# Editing a nanobody against a putative cupin domain-containing protein

The target is a putative cupin domain-containing protein from Pseudomonadota.

Target sequence: MSGNLFAGLPSAPEADEHFEQLHAGAGVRIERIVSTGQCSPPGFWYEQPDDEWVVLLSGSAQLRLADEAAPRMLRPGDWVFIPARARHRVEATDPEQVSVWLAVHLPAATV

Starting nanobody, numbered sequentially along the chain: QVQLVESGGGLVQAGGSLRLSCAASGFTNNNYAMGWYRQAPGKQRELVAAISYNGRTIYADFVEGRFTISRGNAKNTVYLQMNSLSVEDTAVYYCATEKGRYTFIRPDYWGQGTQVTVSS

Predicted starting complex, target first:
Amino acid sequence: MSGNLFAGLPSAPEADEHFEQLHAGAGVRIERIVSTGQCSPPGFWYEQPDDEWVVLLSGSAQLRLADEAAPRMLRPGDWVFIPARARHRVEATDPEQVSVWLAVHLPAATV
Amino acid sequence: QVQLVESGGGLVQAGGSLRLSCAASGFTNNNYAMGWYRQAPGKQRELVAAISYNGRTIYADFVEGRFTISRGNAKNTVYLQMNSLSVEDTAVYYCATEKGRYTFIRPDYWGQGTQVTVSS
């Protein structure tokens, strides 16, 4: 099975982001996220039981981790590791380009 | 006909726990997010927690790690485990769904609600 992460993208801005599961198995989930200028609503935080590794492939974004003073400014090729239970939100995505993300969710590592 | 049936509400002392459940029926597929909103007297309905069809979870700020949302294997049931409850958590809790792959910002269907009352 194969595909292209840039296929089937919206031609116009949409009200909500698209989340598409590409694969799941052995506790791992791989998803594509497509943003057309959305951001996390005020007071909404993602908080997952799993580790998340996420890369921005097109567009731009500002990713806020709750324990950091400022958002991280992301451009294509930038990746972030978000540990399990770390609260995070997307403060902005590119208002003029489609932003494509690839996220990998992994069982949390025991240290 | 889409139906959402909540259960698990009730009276609990502060510091206690409740587990809310919601069963959805009447959908043609599992491509919907499920979640919980609450409404205290005199306040607007507010998001508590949501889970997308692919397992991504969102929590409101006030949850502060106390609540956990989960989805049953058949994906037509959602649970809210509420721990360390305080009087500020007293509200009617509504199950809701949003069809498609969207984040849980604009639910399409609502349950009738279940009362949660936290006594001091």

All structures and binding effects here are predicted by computer, not measured in a laboratory.

## I58L

Q: How would you characterise the binding outcome of I58L in CDR2?

A: Predicted binding is about unchanged. The binder's Ile58 rests against the target's Phe44 and Tyr46. Leucine, equally hydrophobic but differently branched, keeps both and reaches target Trp45, while binder Ala60 meets Phe44. The added contacts bring no clear benefit, so the starting design remains the incumbent, the best design so far.

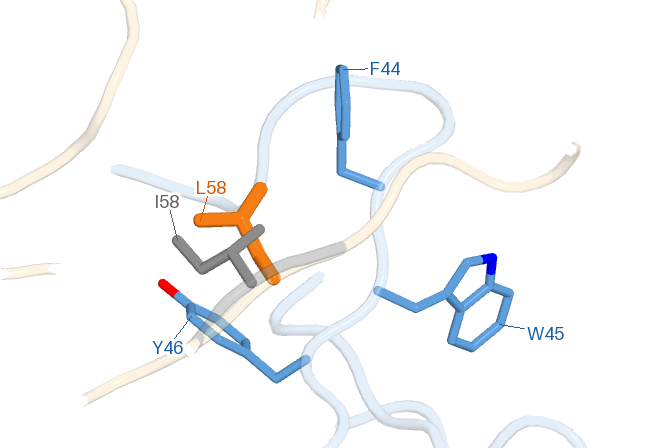
I58L beside target Phe44, Trp45 and Tyr46, with the old side chain gray, the new one orange and target residues blue. In every panel, a dashed line is a polar contact in that particular model; the text follows the consensus of the predictions, so the two can differ.

## G55F and T57R

Q: Do G55F and T57R, both in CDR2, confer improved recognition of the target?

A: Yes, predicted recognition improves. Binder position 55 only grazes target Gln48 as either glycine or phenylalanine. Thr57 hydrogen-bonds to the target's Glu47 backbone and Gln48. Arg57 pairs backbone to backbone with Glu47, keeps its backbone bond to Gln48 and lies against target Pro49, although binder Ile105 loses touch with target Pro41. Arginine's longer reach may help, but this mutant cannot separate the edits. Both enter the incumbent.

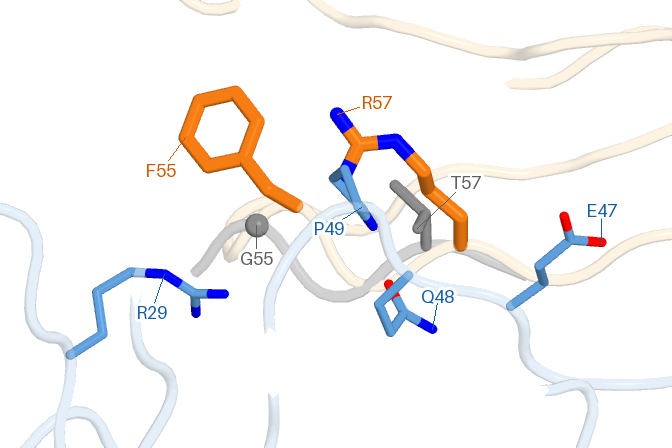
T57R and G55F with target Arg29, Glu47, Gln48 and Pro49.

## F55A

Q: What's the verdict on F55A in CDR2?

A: Neutral, with modelled binding about the same. Alanine brushes target Gln48 just as phenylalanine does. The ring seems dispensable, which points to T57R as the likelier source of the preceding gain. The incumbent keeps Phe55.

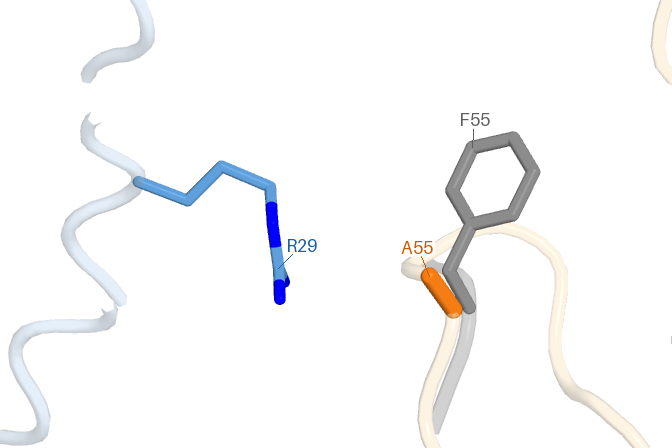
F55A with target Arg29.

## Y59R

Q: How would you characterise the binding outcome of Y59R in CDR2?

A: Predicted binding is severely impaired. The binder's Tyr59 forms a backbone hydrogen bond with Trp45, in a target strand, and leans on target Glu47. Arginine might seem a good partner for that glutamate, but the mutant cannot be placed reliably on the target. The aromatic ring may help seat the backbone, and Tyr59 stays.

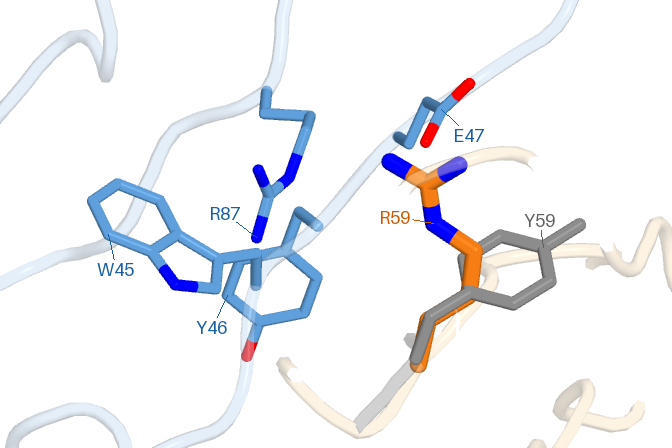
Y59R laid onto the incumbent's pose, with target Trp45, Tyr46, Glu47 and Arg87.

## R57K and T103N

Q: Do R57K in CDR2 and T103N in CDR3 confer improved recognition?

A: No, predicted recognition worsens greatly. In the incumbent, Arg57 engages target Glu47, Gln48 and Pro49, while Thr103 touches and hydrogen-bonds to target Asp16. Lysine preserves the charge and asparagine the polarity, yet no dependable binding arrangement emerges. Either edit could be responsible, and neither is kept.

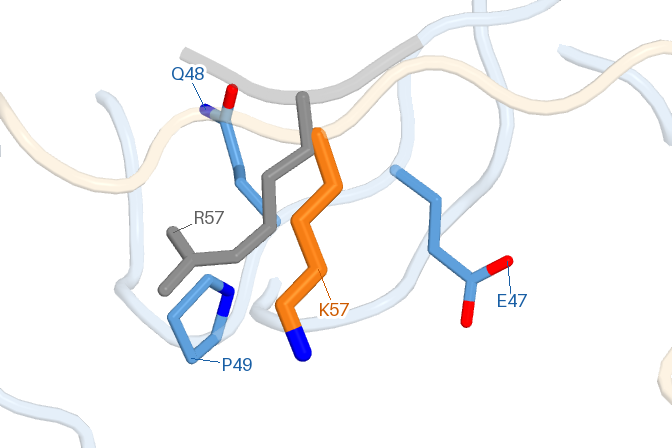
R57K with target Glu47, Gln48 and Pro49.

## R56Y

Q: What's the verdict on R56Y in CDR2?

A: Unfavourable, with far weaker predicted binding. The binder's Arg56 lies against target Phe19, forms salt bridges with Glu31 and Glu52, and hydrogen-bonds to His105. The mutant's position on the target is uncertain. Tyrosine offers a ring but no positive charge, probably a poor trade beside these glutamates. The incumbent stands.

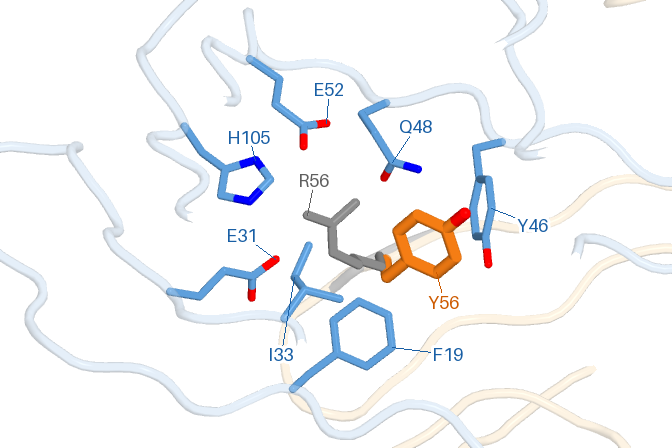
R56Y laid onto the incumbent's pose, with target residues including Phe19, Glu31, Glu52 and His105.

## R56T and Y102F

Q: How would you characterise the binding outcome of R56T in CDR2 with Y102F in CDR3?

A: Computed binding is greatly impaired. Both original residues touch target Phe19, and the mutant yields no trustworthy contacts to compare. Phenylalanine removes only a hydroxyl, whereas threonine gives up arginine's length and charge. That makes R56T the stronger suspect, though it is not isolated. Both edits are dropped.

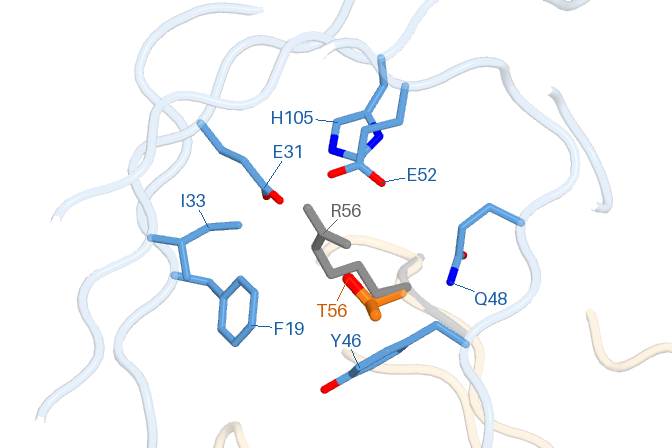
R56T laid onto the incumbent's pose, with target residues including Phe19, Glu31, Tyr46 and Glu52.

## R57G

Q: Does R57G in CDR2 confer improved recognition?

A: No, recognition is predicted to be far worse. Glycine could in principle keep Arg57's backbone bonds to target Glu47 and Gln48, but the mutant finds no convincing placement. It has no side chain to lay against target Pro49, and its flexibility may unsettle this stretch of the binder. Arg57 stays.

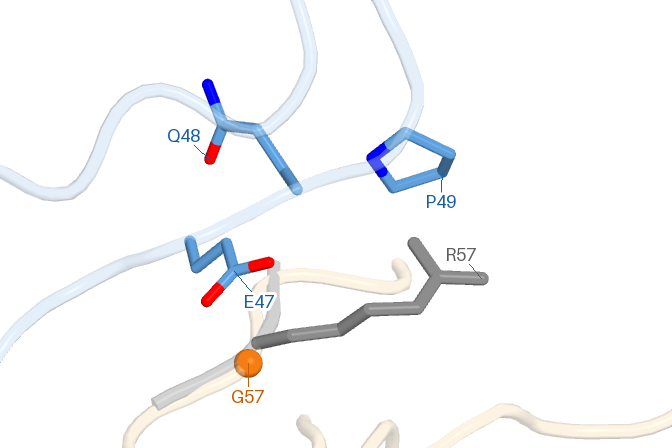
R57G with target Glu47, Gln48 and Pro49.

## Y59K

Q: What's the verdict on Y59K in CDR2?

A: Unfavourable, with much weaker binding expected. Tyr59's contacts with target Trp45 and Glu47 give way to an unresolved interface. Lysine thus echoes arginine, suggesting that a flexible, positive side chain cannot replace this ring. The incumbent is unchanged.

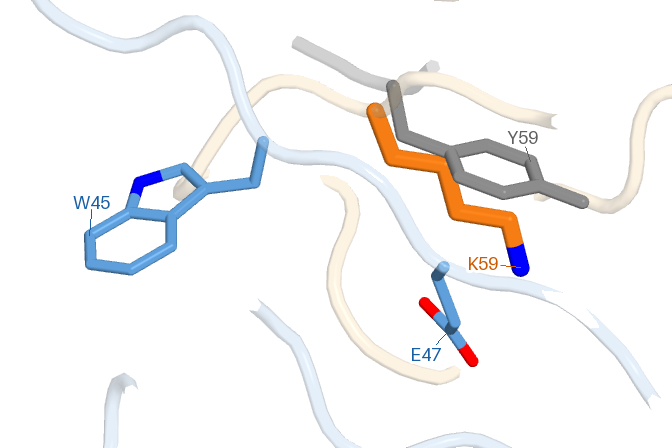
Y59K with target Trp45 and Glu47.

## N54D and R56S

Q: How would you characterise the binding outcome of N54D with R56S in CDR2?

A: Modelled binding is sharply impaired. The incumbent's Asn54 backbone bonds to target Arg29, and its Arg56 pairs with target Glu31 and Glu52. How the mutant would sit is unclear, but adding a negative charge while removing a positive one plausibly suits this acidic patch badly. Neither edit can be blamed alone, and neither carries forward.

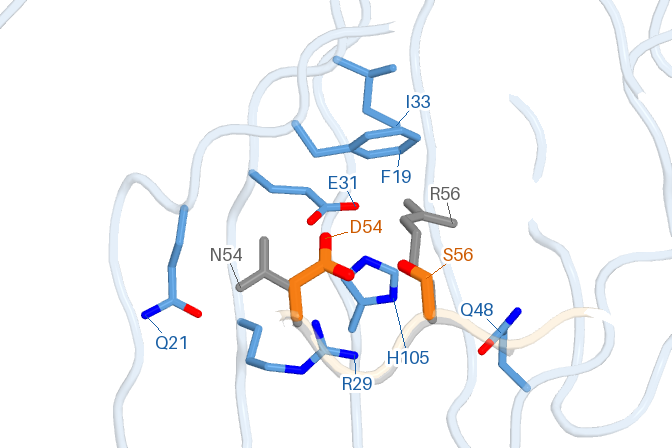
R56S and N54D laid onto the incumbent's pose, with target residues including Phe19, Arg29, Glu31 and His105.

## I58L on the G55F and T57R background

Q: Does I58L confer improved recognition with Phe55 and Arg57 in place?

A: Yes, predicted recognition improves. Here the binder's Ile58 touches target Trp45 and Tyr46. Leucine extends that packing to target Pro41 and Phe44, and binder Ala60 again meets Phe44. The same edit is neutral in the starting design, so its value appears to depend on the neighbouring residues. Leu58 joins the incumbent.

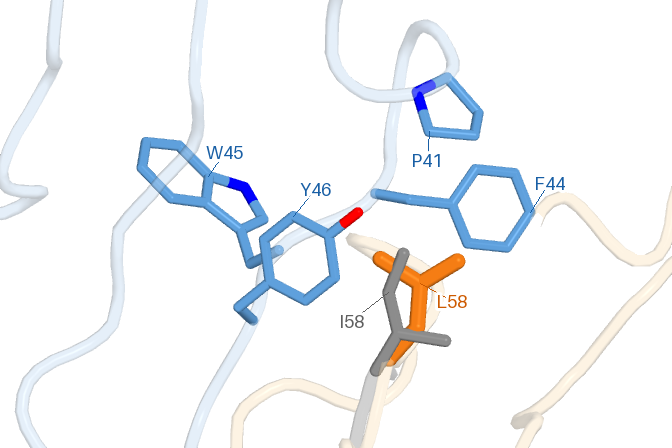
I58L with target Pro41, Phe44, Trp45 and Tyr46.

## Y102H

Q: What's the verdict on Y102H in CDR3?

A: Neutral, with little change in computed binding. The binder's Tyr102 touches target Phe19 and Tyr46, while the smaller histidine keeps only Phe19. Elsewhere, binder Ile105 regains target Pro41, and binder Asn54 loses the hydrogen bond it makes to target Glu31 in the incumbent. These shifts may offset each other or simply matter little. Tyr102 stays.

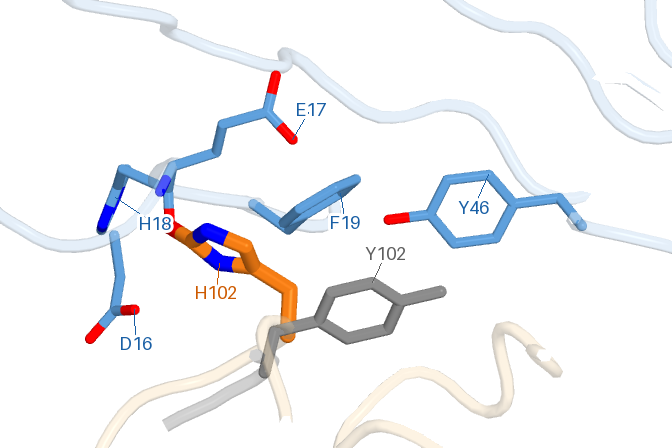
Y102H with target Asp16, Glu17, His18, Phe19 and Tyr46.

## R57I and R101N

Q: How would you characterise the binding outcome of R57I in CDR2 with R101N in CDR3?

A: Predicted binding is impaired. Ile57 preserves the backbone bonds to target Glu47 and Gln48 but misses Pro49. Asn101 gives up Arg101's salt bridge to target Asp16 and finds no lasting partner, and the bond from binder Asn54 to target Glu31 also goes. Any of these losses could contribute, and the incumbent stands.

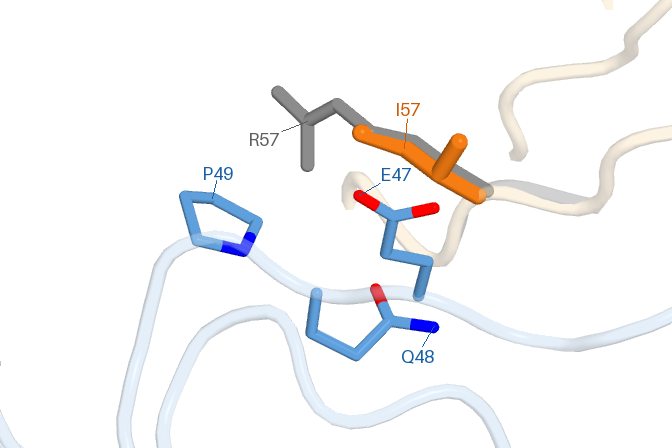
R57I with target Glu47, Gln48 and Pro49.

## N54V and R57N

Q: Do N54V and R57N in CDR2 confer improved recognition?

A: No, modelled recognition worsens. Val54 trades the hydrogen bond to target Glu31 for packing against Phe19 and a backbone bond to Arg29. Asn57, like isoleucine, keeps the backbone bonds but loses target Pro49. That shared loss suggests the proline contact matters, although each mutant carries another edit. Neither edit is adopted.

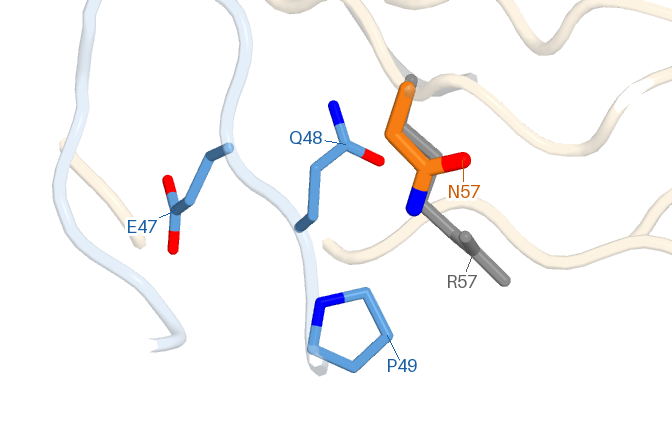
R57N with target Glu47, Gln48 and Pro49.

## T103P

Q: What's the verdict on T103P in CDR3?

A: Neutral, with predicted binding essentially level. Proline lacks threonine's hydrogen-bond donors and only skims target Asp16, Thr103's bonding partner. Binder Asn54 also releases target Glu31, so neither bond appears essential. The incumbent keeps Thr103.

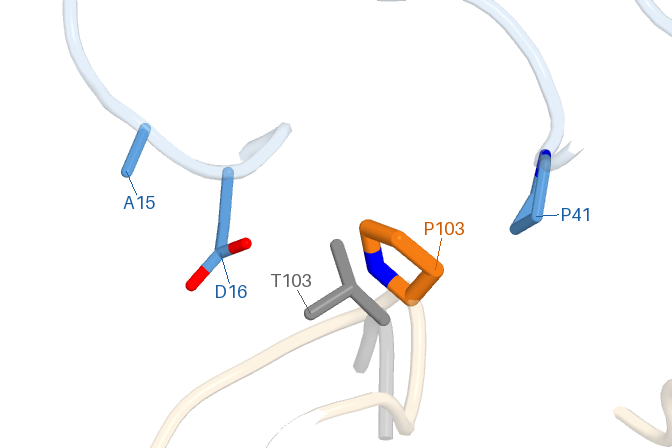
T103P with target Ala15, Asp16 and Pro41.

## P107G

Q: How would you characterise the binding outcome of P107G in CDR3?

A: Predicted binding is greatly improved. Neither proline nor glycine makes lasting contact with the target here, and the only gain is binder Tyr102 settling against target Asp16. The contacts do not explain so large an effect, though replacing rigid proline may let CDR3 adopt a more suitable shape. Gly107 enters the incumbent.

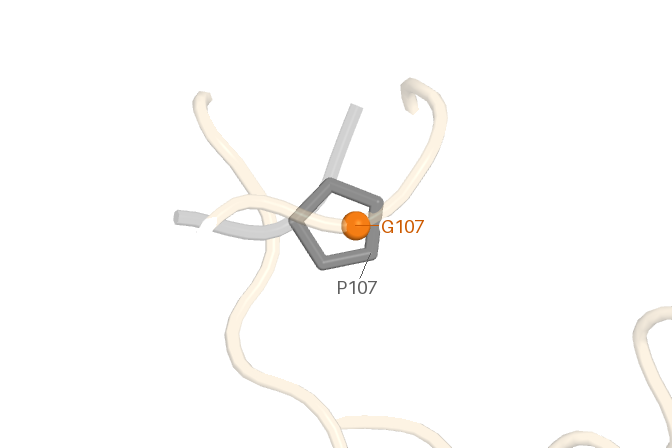
P107G, with no target residue close enough to be drawn.

## What the predictions favour for this target

The best design carries G55F, T57R, I58L and P107G. Its interface is modelled with confidence, and it is predicted to bind far better than the start.

Final sequence: QVQLVESGGGLVQAGGSLRLSCAASGFTNNNYAMGWYRQAPGKQRELVAAISYNFRRLYADFVEGRFTISRGNAKNTVYLQMNSLSVEDTAVYYCATEKGRYTFIRGDYWGQGTQVTVSS

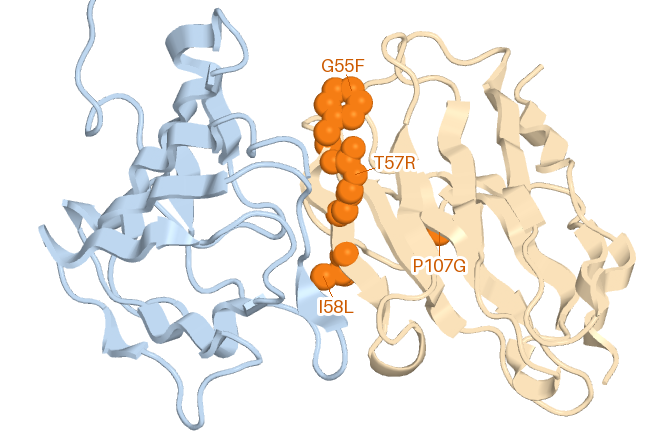
The whole final complex, with the target pale blue, the binder pale orange and side chains that differ from the start as orange spheres.

The predictions favour a binder whose CDR2 and adjoining framework run along target Gly43 to Pro49, secured by backbone hydrogen bonds from binder positions 57, 59 and 61. The preferred side chains are arginine at 57 to reach Pro49, tyrosine at 59 against Glu47, and, with Phe55 and Arg57 present, leucine at 58 against the aromatic Phe44, Trp45 and Tyr46. The binder's Leu47 and Ala60 also touch Phe44, and its Asp61 forms a salt bridge with target Arg87, though no edit tests these positions.

Arginine is also favoured at binder position 56, since every mutant lacking it fares far worse. In the final model it lies against target Phe19 and Tyr46 without its earlier salt bridges, so its shape may count as well as its charge.

The binder tolerates alanine at 55, histidine at 102 and proline at 103, and glycine is strongly preferred to proline at 107. The predictions argue against replacing Arg56 or Arg57, or exchanging Tyr59 for a positively charged residue.